# Substitutions in a nanobody directed at a bacterial Rho RNA-binding domain-containing protein

The target is a bacterial protein annotated as containing a Rho RNA-binding domain, and the sequence used may represent one domain of it. The binder is a 119-residue nanobody (VHH). All structures and outcomes described here are model predictions, and none is an experimental measurement.

Target sequence: MTAITPDMPTMQLLKIANDNHVGAIQLSEQDRAFLITILKEKAQDELEYGEEVEFEKVRLVRRVTGAVSIFFEKDEPPKPAKKKAAAEG

Starting nanobody: QVQLAETGGGLVQPGGARTLSCAASESVSSLDTIGWYRQAPGKPRELVAEIYDNGSLRYGDSLKGRFTISRDNAANTVNLQMNNLAPEDTALYYCNAVKRVRRRFNPYWGQGTQVTVSS

Predicted starting complex, target first:
Amino acid sequence: MTAITPDMPTMQLLKIANDNHVGAIQLSEQDRAFLITILKEKAQDELEYGEEVEFEKVRLVRRVTGAVSIFFEKDEPPKPAKKKAAAEG
Amino acid sequence: QVQLAETGGGLVQPGGARTLSCAASESVSSLDTIGWYRQAPGKPRELVAEIYDNGSLRYGDSLKGRFTISRDNAANTVNLQMNNLAPEDTALYYCNAVKRVRRRFNPYWGQGTQVTVSS
Repeated sequence: MTAITPDMPTMQLLKIANDNHVGAIQLSEQDRAFLITILKEKAQDELEYGEEVEFEKVRLVRRVTGAVSIFFEKDEPPKPAKKKAAAEG
Repeated sequence: QVQLAETGGGLVQPGGARTLSCAASESVSSLDTIGWYRQAPGKPRELVAEIYDNGSLRYGDSLKGRFTISRDNAANTVNLQMNNLAPEDTALYYCNAVKRVRRRFNPYWGQGTQVTVSS
């Protein structure tokens, strides 16, 4: 019963994608493909080059080249990451 | 920074009804989403119902039209009316909200309220 339309705000689409990824909802194969397509269009229209937006386990990326990608983290809990300061620039 | 508090859980007989309420520490109208998820033991957390900031609603697929979500701005709560409850509805029910903070959308969760449906 999850509606997916191109005019939905990007955050709502990201939340739907995350819910599907973690099993909180079950999208049909067709609806999931449509959602991915719309999210990539949103990234192309709304993100600056090199910008990303994320919600939970979903990351929407506009690379510095202009290419758009969507990434899903694994369902396993992420381990805490400690950033180390890079000594070189 | 958004605090959510659920009330209304408890023991219910099959066929019964119950209303859950979620109180938010901020105006519910200022949140990008607010709603309910549930998790039964050994199962993934699943969507029950949510309200977007534009007023549109989303319901989980397994509810069969038995649940209604509504916002009470005067009480600053979001309520879940559950009807015709069945043992399959037994779960820990969580209030969830999402709020934009700068360039991120942050999820917030309540502690959950247990609903147990048994004869």

Both chains are numbered sequentially, without an antibody numbering scheme. The site on the target comprises a helical face bearing Met11, Gln12, Lys15, Ile16 and Asp19, a loop containing Ala24 and Ile25, the N-terminus, and a largely extended, acidic segment from Glu51 to Glu56 that includes Phe55. In the starting complex, the nanobody's CDR1 and CDR2 face the helix, its framework meets the helix and loop, and CDR3 reaches the acidic segment.

Each round modifies the current lead, the best design up to that point, and is compared with it. All substitutions are in the nanobody.

## Round 1: p.Arg103Lys

The p.Arg103Lys substitution may render the nanobody a more potent binder than the starting design, according to the prediction. In CDR3, Arg103 packs against target Glu51 and forms a salt bridge with it, whereas Lys103 only grazes that residue. The positive charge is retained, but the contacts do not explain the gain. This variant becomes the current lead.

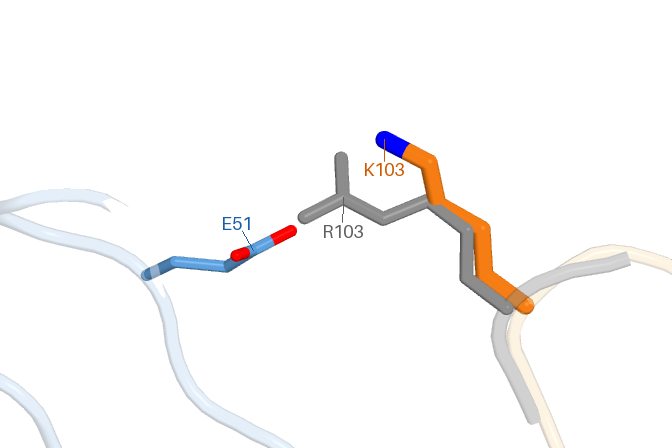
Close-up of p.Arg103Lys beside target Glu51, with the old side chain in gray, the new one in orange and target residues in blue. Each close-up shows one of several predicted models, with close polar atoms joined by dashes; a bond that most other predictions lack is treated as absent in the text.

## Round 2: p.Arg104Thr

Incorporating p.Arg104Thr is predicted to leave affinity about the same. Although CDR3 Arg104 pairs with target Glu54 in the starting complex, it has no persistent target contact in the current lead, and neither does threonine. Its charge therefore appears dispensable here. Arg104 is retained.

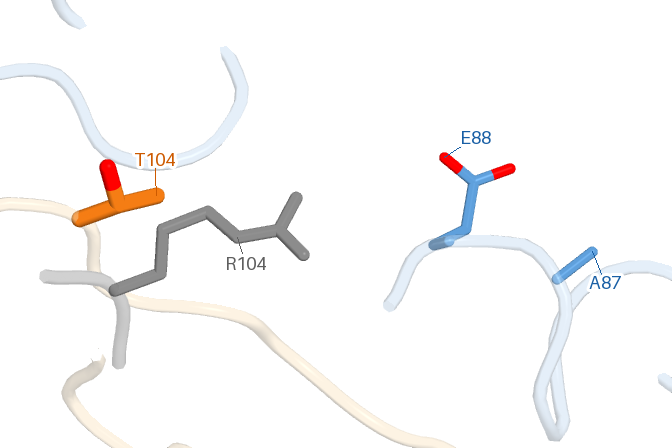
Close-up of p.Arg104Thr with target Ala87 and Glu88.

## Round 3: p.Thr33Ser/p.Pro107Asn

The pair p.Thr33Ser/p.Pro107Asn is expected to improve binding. In CDR1, Thr33 packs against target Met11 and Lys15, which the smaller serine only brushes. In CDR3, Asn107 preserves the proline's packing on target Phe55 and Glu56 and adds a hydrogen bond to Glu56, for which proline has no donor.

Elsewhere, nanobody Asn96 gains a hydrogen bond to target Lys15, Val98 packs on target Met11, and Lys103 forms a salt bridge with target Glu51. The benefit may be spread across these contacts and cannot be assigned to either substitution. Both are carried forward.

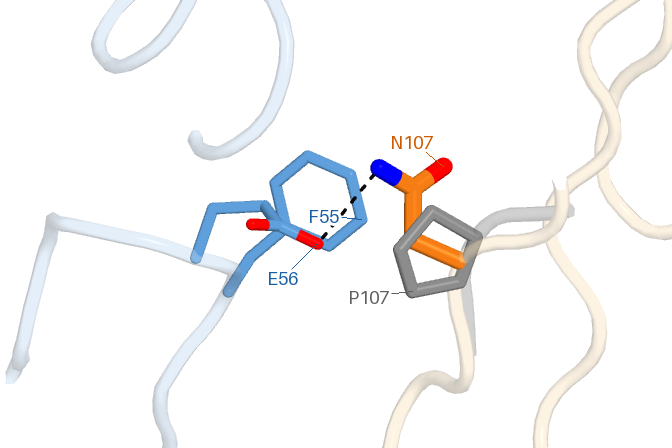
Close-up of p.Pro107Asn with target Phe55 and Glu56.

## Round 4: p.Asp53Phe/p.Asn96Asp

The p.Asp53Phe/p.Asn96Asp variant is modelled to bind the target about as well as the current lead. In CDR2, marginal contact between Asp53 and target Gln12 gives way to packing of Phe53 on target Pro9. In CDR3, Asp96 converts the hydrogen bond with target Lys15 into a salt bridge, and nanobody Ser56 also gains a hydrogen bond to target Gln12. Because nanobody Glu50 already offers Lys15 a countercharge, a second acid may add little. Neither substitution is kept.

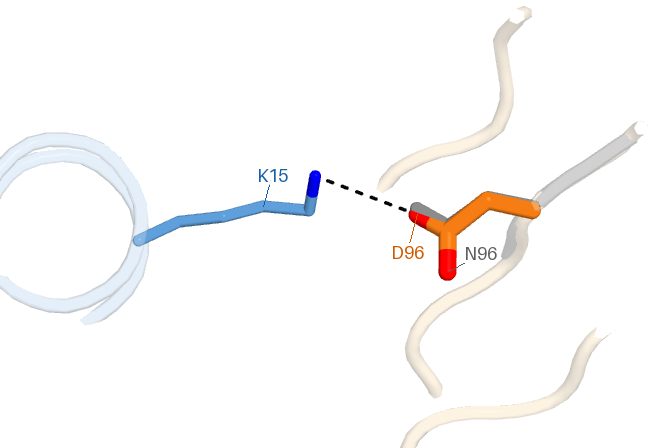
Close-up of p.Asn96Asp with target Lys15.

## Round 5: p.Tyr59Phe/p.Asn107Ala

Predicted affinity for p.Tyr59Phe/p.Asn107Ala is essentially unaltered. CDR2 Tyr59 makes only glancing contact with target Met1, and phenylalanine makes no lasting contact. Ala107 still packs on target Phe55 and Glu56 but cannot hydrogen-bond to the latter. That bond thus seems nonessential, although new packing of nanobody Glu50 on target Lys15 and of Lys103 on target Glu51 may compensate. The current lead stands.

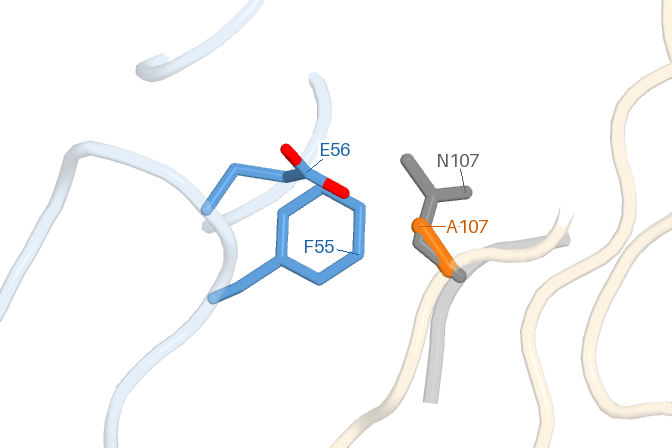
Close-up of p.Asn107Ala with target Phe55 and Glu56.

## Round 6: p.Tyr52Leu/p.Arg58His

The pair p.Tyr52Leu/p.Arg58His may render the nanobody far less potent, as the prediction yields no reliable binding arrangement. In the current lead, Tyr52 covers target Met11 and Gln12, while Arg58 lies against target Thr2 and Ile16 and forms a salt bridge with Asp19, despite the nearby positive charge of Lys15. Leucine lacks the flat ring, and histidine is shorter than arginine and mostly neutral. Changing both CDR2 residues plausibly undermines the hold on the helix, but their shares cannot be separated. The pair is discarded.

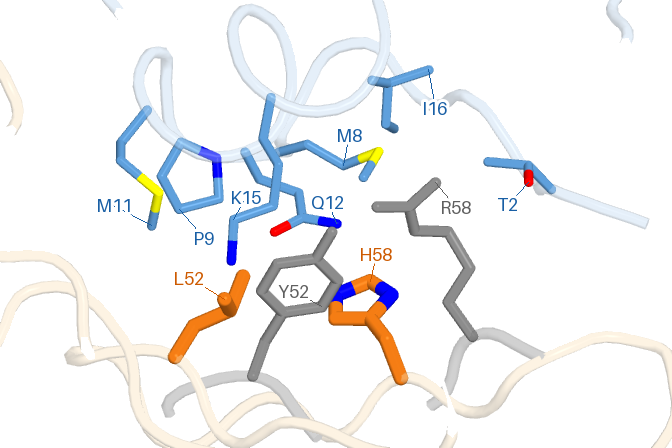
Close-up of p.Tyr52Leu/p.Arg58His with target Thr2, Met8, Pro9, Met11, Gln12, Lys15 and Ile16.

## Round 7: p.Phe105Gln

Incorporating p.Phe105Gln is predicted to reduce affinity. CDR3 Phe105 rests on a hydrophobic patch formed by target Met11, Val53 and Phe55, of which glutamine retains only Met11. Nanobody Lys103 also loses its salt bridge with target Glu51, while Arg104 gains one with target Glu54. A polar amide is probably a poor cover for this nonpolar surface. Phe105 stays.

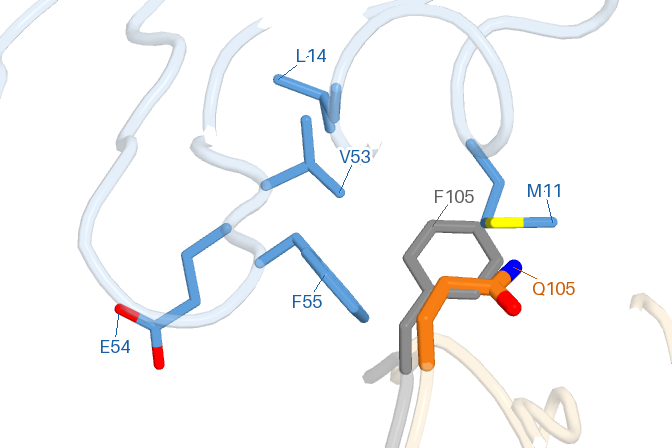
Close-up of p.Phe105Gln with target Met11, Leu14, Val53, Glu54 and Phe55.

## Round 8: p.Tyr52Trp/p.Phe105Met

The pair p.Tyr52Trp/p.Phe105Met is expected to strengthen binding. Trp52 keeps the tyrosine's contacts with target Met11 and Gln12, and its larger ring extends to Lys15. Met105 remains on target Met11 and Phe55 and exchanges Val53 for Leu14. Unlike glutamine, methionine combines flexibility with a nonpolar character suited to this patch.

Nanobody Ser56 gains a hydrogen bond to target Gln12, Arg100 takes up packing on target Met11 as Val98 loses it, and Glu50 no longer lies close to the like-charged target Asp19. Fuller coverage of the helix is a plausible explanation, although neither substitution is tested alone. Both enter the current lead.

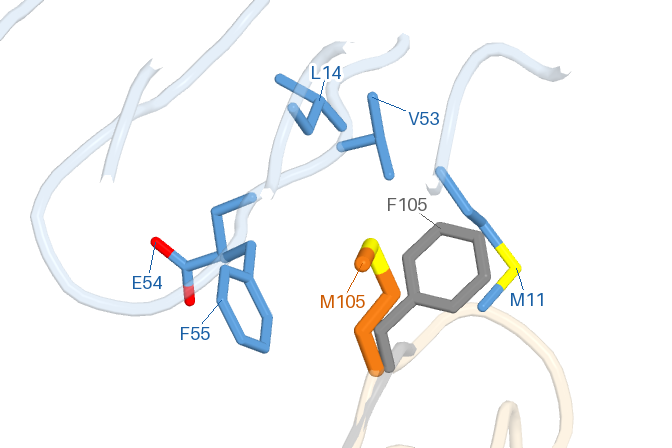
Close-up of p.Phe105Met with target Met11, Leu14, Val53, Glu54 and Phe55.

## Round 9: p.Asn54Asp/p.Arg58Tyr

The p.Asn54Asp/p.Arg58Tyr variant is modelled as a poorer binder than the current lead. CDR2 Asn54 lightly contacts target Pro9 and Gln12, whereas aspartate has no stable partner. Tyr58 packs on target Thr2, Met8 and Gln12 and hydrogen-bonds to Gln12, but gives up the arginine's contacts with Ile16 and Asp19. The hydrogen bonds from nanobody Ser56 and Asn96 also disappear. The new packing may not repay these losses, though Asp54 could contribute to the decline. The pair is not adopted.

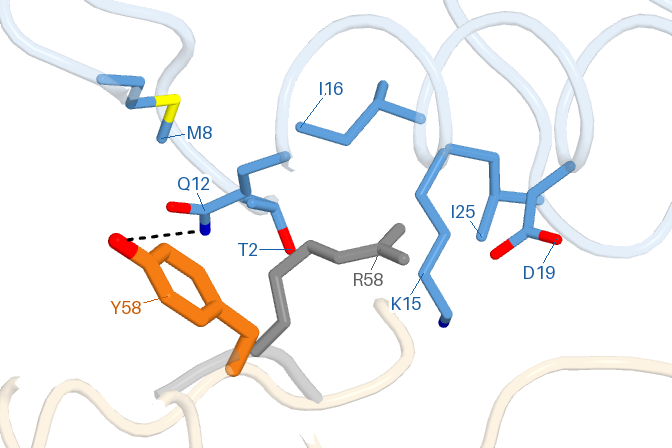
Close-up of p.Arg58Tyr with target Thr2, Met8, Gln12, Lys15, Ile16, Asp19 and Ile25.

## Round 10: p.Asn54Ser/p.Asn107Leu

Predicted affinity for p.Asn54Ser/p.Asn107Leu is compromised. Ser54 loses the light contacts with target Pro9 and Gln12. Leu107 packs on target Phe55 and Glu56 without the hydrogen bond, and nanobody Glu50 again approaches target Asp19. Since alanine at 107 is tolerated in round 5, the missing bond alone is an unlikely explanation. Leucine's bulk beside a carboxylate, or the loss of Asn54, may be responsible. Both asparagines are retained.

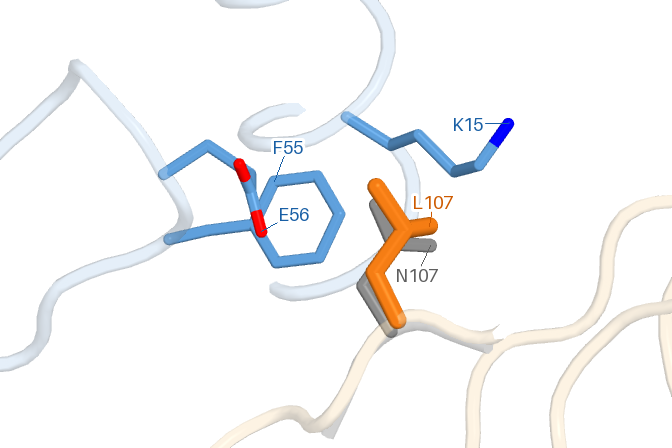
Close-up of p.Asn107Leu with target Lys15, Phe55 and Glu56.

## Round 11: p.Ser33Ile/p.Glu50Asp

In the prediction, p.Ser33Ile/p.Glu50Asp may render the nanobody less potent than the current lead. Ile33 packs on target Lys15, which serine only skims, while the shorter Asp50 in CDR2 scarcely reaches that lysine and loses the glutamate's salt bridge. Nanobody Trp52 shifts from target Met11 and Lys15 toward Met8 and Ile16, and Ser56 loses its hydrogen bond. Insufficient reach at 50, crowding at 33, or both could disturb the arrangement around Lys15. The current lead is unchanged.

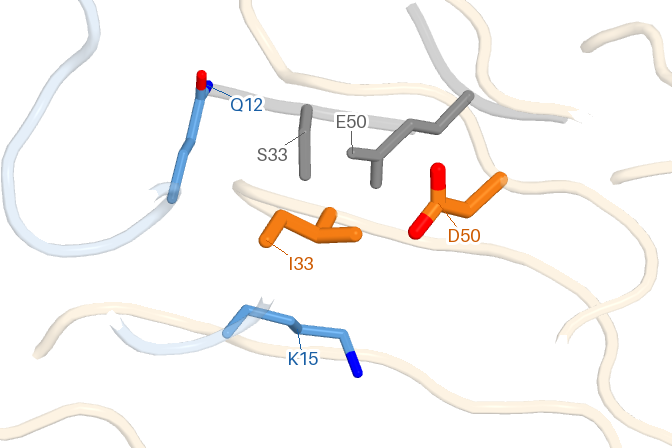
Close-up of p.Ser33Ile/p.Glu50Asp with target Gln12 and Lys15.

## Round 12: p.Asp32Phe/p.Arg58Gln

Incorporating p.Asp32Phe/p.Arg58Gln is predicted to have little effect on affinity. In CDR1, Phe32 keeps the aspartate's packing on target Met11 and adds Gln12. Gln58 loses the salt bridge with target Asp19 and only brushes Thr2, Ile16 and Ile25.

Nanobody Lys103 gains a hydrogen bond to the backbone of target Glu46 and packs on target Leu47. Meanwhile, Trp52 leaves target Met11, and the Ser56 and Asn96 hydrogen bonds are lost. Gains and losses may roughly cancel, and the pair is not kept.

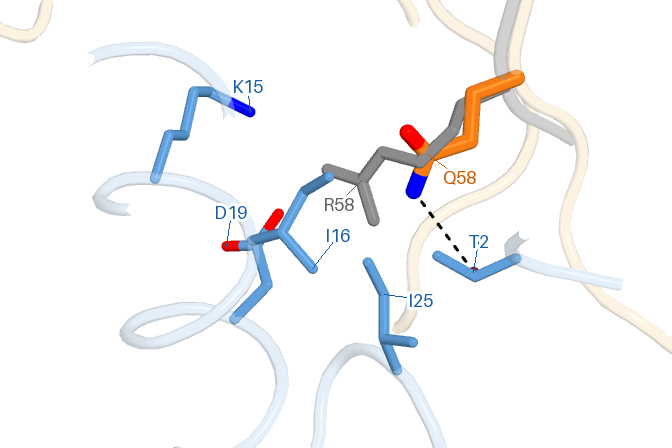
Close-up of p.Arg58Gln with target Thr2, Lys15, Ile16, Asp19 and Ile25.

## Round 13: p.Arg100Ile

The p.Arg100Ile substitution is expected to leave binding much as it is. Arginine and isoleucine at this CDR3 position both pack on target Met11, suggesting that the contact relies on aliphatic carbons more than on charge. Nanobody Lys103 gains contacts with target Met11 and the Glu46 backbone, while Asp32 and Trp52 lose their packing on Met11, and Asn107 its packing on target Glu56. Arg100 remains.

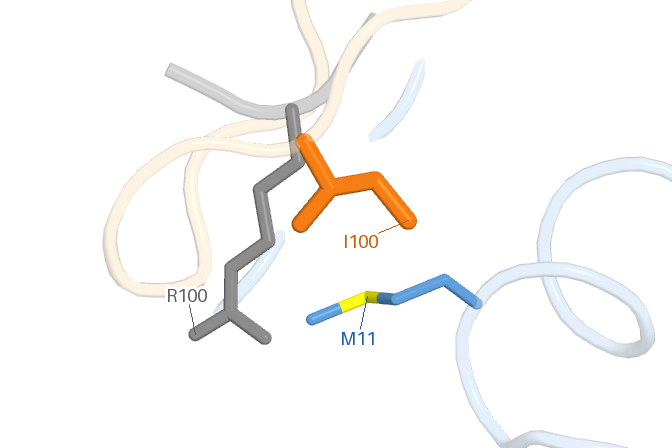
Close-up of p.Arg100Ile with target Met11.

## Round 14: p.Tyr59Leu/p.Arg100Met

The p.Tyr59Leu/p.Arg100Met variant is modelled to be about as good a binder as the current lead. Leu59, like tyrosine, merely grazes target Met1, and Met100 preserves the packing on target Met11. Together with rounds 5 and 13, this suggests that both positions are permissive. Neither substitution is carried forward.

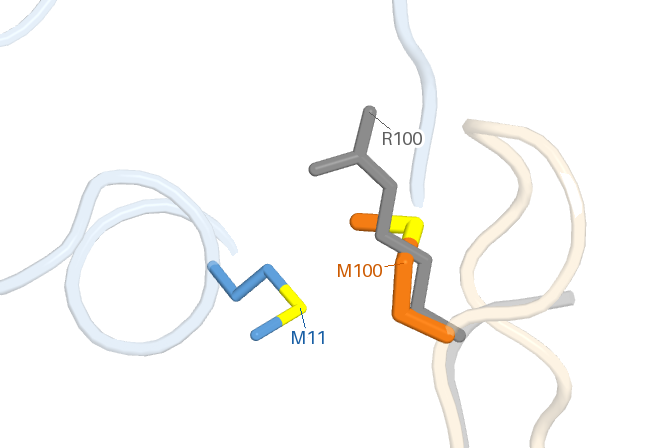
Close-up of p.Arg100Met with target Met11.

## Round 15: p.Ser56Tyr

Predicted affinity for p.Ser56Tyr is about the same as that of the current lead. CDR2 Ser56 hydrogen-bonds to target Gln12. Tyrosine instead packs on target Met8 and Gln12 and hydrogen-bonds to the backbone of Ala3. There is evidently room for a ring, but its contacts seem only to replace what serine provides. Ser56 is retained.

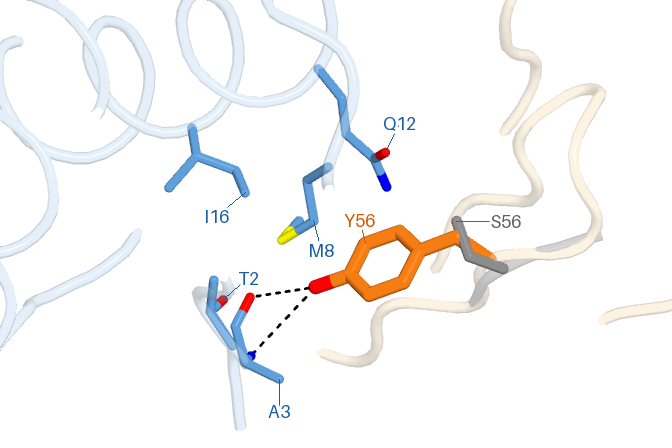
Close-up of p.Ser56Tyr with target Thr2, Ala3, Met8, Gln12 and Ile16.

## Round 16: p.Arg58Val

The p.Arg58Val substitution may render the nanobody less potent, as computed. Valine packs on target Met1 but loses the arginine's contacts with Thr2, Ile16 and Asp19. Nanobody Leu57 gains a backbone hydrogen bond to target Thr2, but Asn96 loses target Lys15, Met105 loses target Leu14, and Glu50 approaches target Asp19. A short, neutral side chain probably cannot anchor this part of the helix or offset those neighboring acids. Arg58 stays.

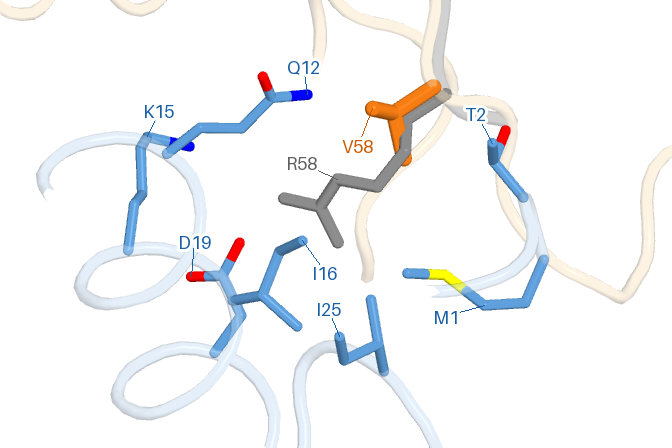
Close-up of p.Arg58Val with target Met1, Thr2, Gln12, Lys15, Ile16, Asp19 and Ile25.

## Round 17: p.Arg58Gln

Incorporating p.Arg58Gln alone is predicted to lower affinity. Glutamine makes only faint contact with target Thr2, Ala3, Met8 and Gln12 and forms no salt bridge with Asp19. As with valine, nanobody Asn96 and Met105 lose their contacts with target Lys15 and Leu14, respectively, and Glu50 nears target Asp19. Comparison with round 12 suggests that Phe32 compensates there for the loss of arginine. The substitution is not adopted.

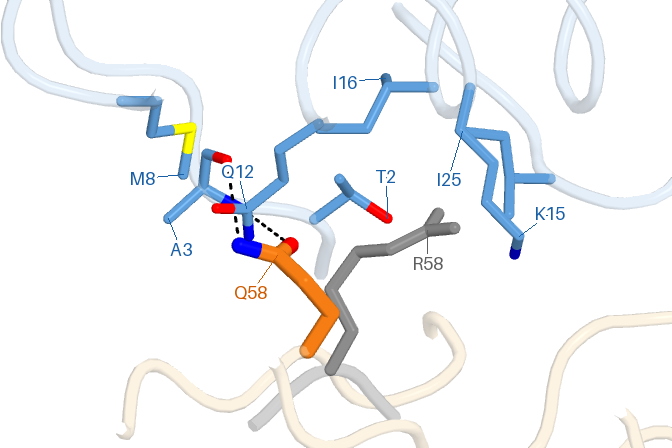
Close-up of p.Arg58Gln with target Thr2, Ala3, Met8, Gln12, Lys15, Ile16 and Ile25.

## Round 18: p.Trp52Lys/p.Arg100Thr

The pair p.Trp52Lys/p.Arg100Thr is expected to weaken binding severely, and no dependable complex is obtained. In the current lead, Trp52 covers target Met11, Gln12 and Lys15, and Arg100 packs on Met11. Lysine would remove the ring and place a positive charge near target Lys15. The tolerance of position 100 makes Lys52 the likelier cause, although threonine there is not tested alone. The pair is discarded.

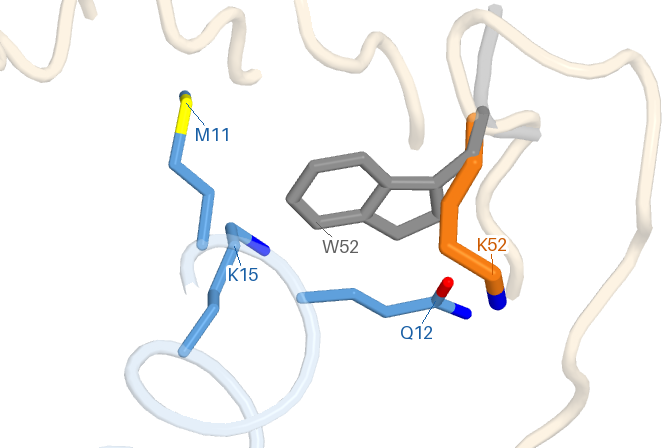
Close-up of p.Trp52Lys, with the variant overlaid on the earlier design's pose, beside target Met11, Gln12 and Lys15.

## The resulting design

The best design overall is that of round 8, p.Thr33Ser/p.Tyr52Trp/p.Arg103Lys/p.Phe105Met/p.Pro107Asn. It is predicted to bind far better than the starting nanobody, and its interface is modelled with confidence.

Final nanobody: QVQLAETGGGLVQPGGARTLSCAASESVSSLDSIGWYRQAPGKPRELVAEIWDNGSLRYGDSLKGRFTISRDNAANTVNLQMNNLAPEDTALYYCNAVKRVRKRMNNYWGQGTQVTVSS

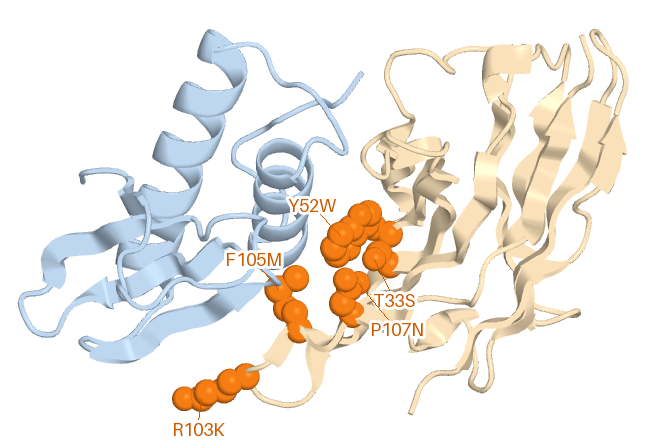
The whole final complex, with the target in pale blue, the nanobody in pale orange and side chains that differ from the start as orange spheres.

## What the target favors in a binder

The predictions favor broad coverage of the target helix by an aromatic residue at nanobody position 52, which is tryptophan in the best design. They also favor a hydrophobic residue at 105, methionine or phenylalanine, on target Met11 and Phe55. Around these lie charged side chains long enough to reach their partners: Arg58 to target Asp19, Glu50 to target Lys15, and Lys103 to target Glu51.

Nanobody Asn96 and Asn107 add hydrogen bonds, although aspartate at 96 and alanine at 107 are tolerated in the pairs tested. Framework Tyr37 hydrogen-bonds to target Lys15 and Asp19, and Leu47 to the backbone of target Ala24, but neither is varied. Nanobody positions 56, 59, 100 and 104 accept some change without predicted benefit.

The predictions disfavor a polar amide at 105 and replacement of Arg58 without compensation. With less certainty, because the evidence comes from paired substitutions, they also argue against losing the ring at 52, shortening the acid at 50, adding bulk at 33 or 107, and replacing Asn54.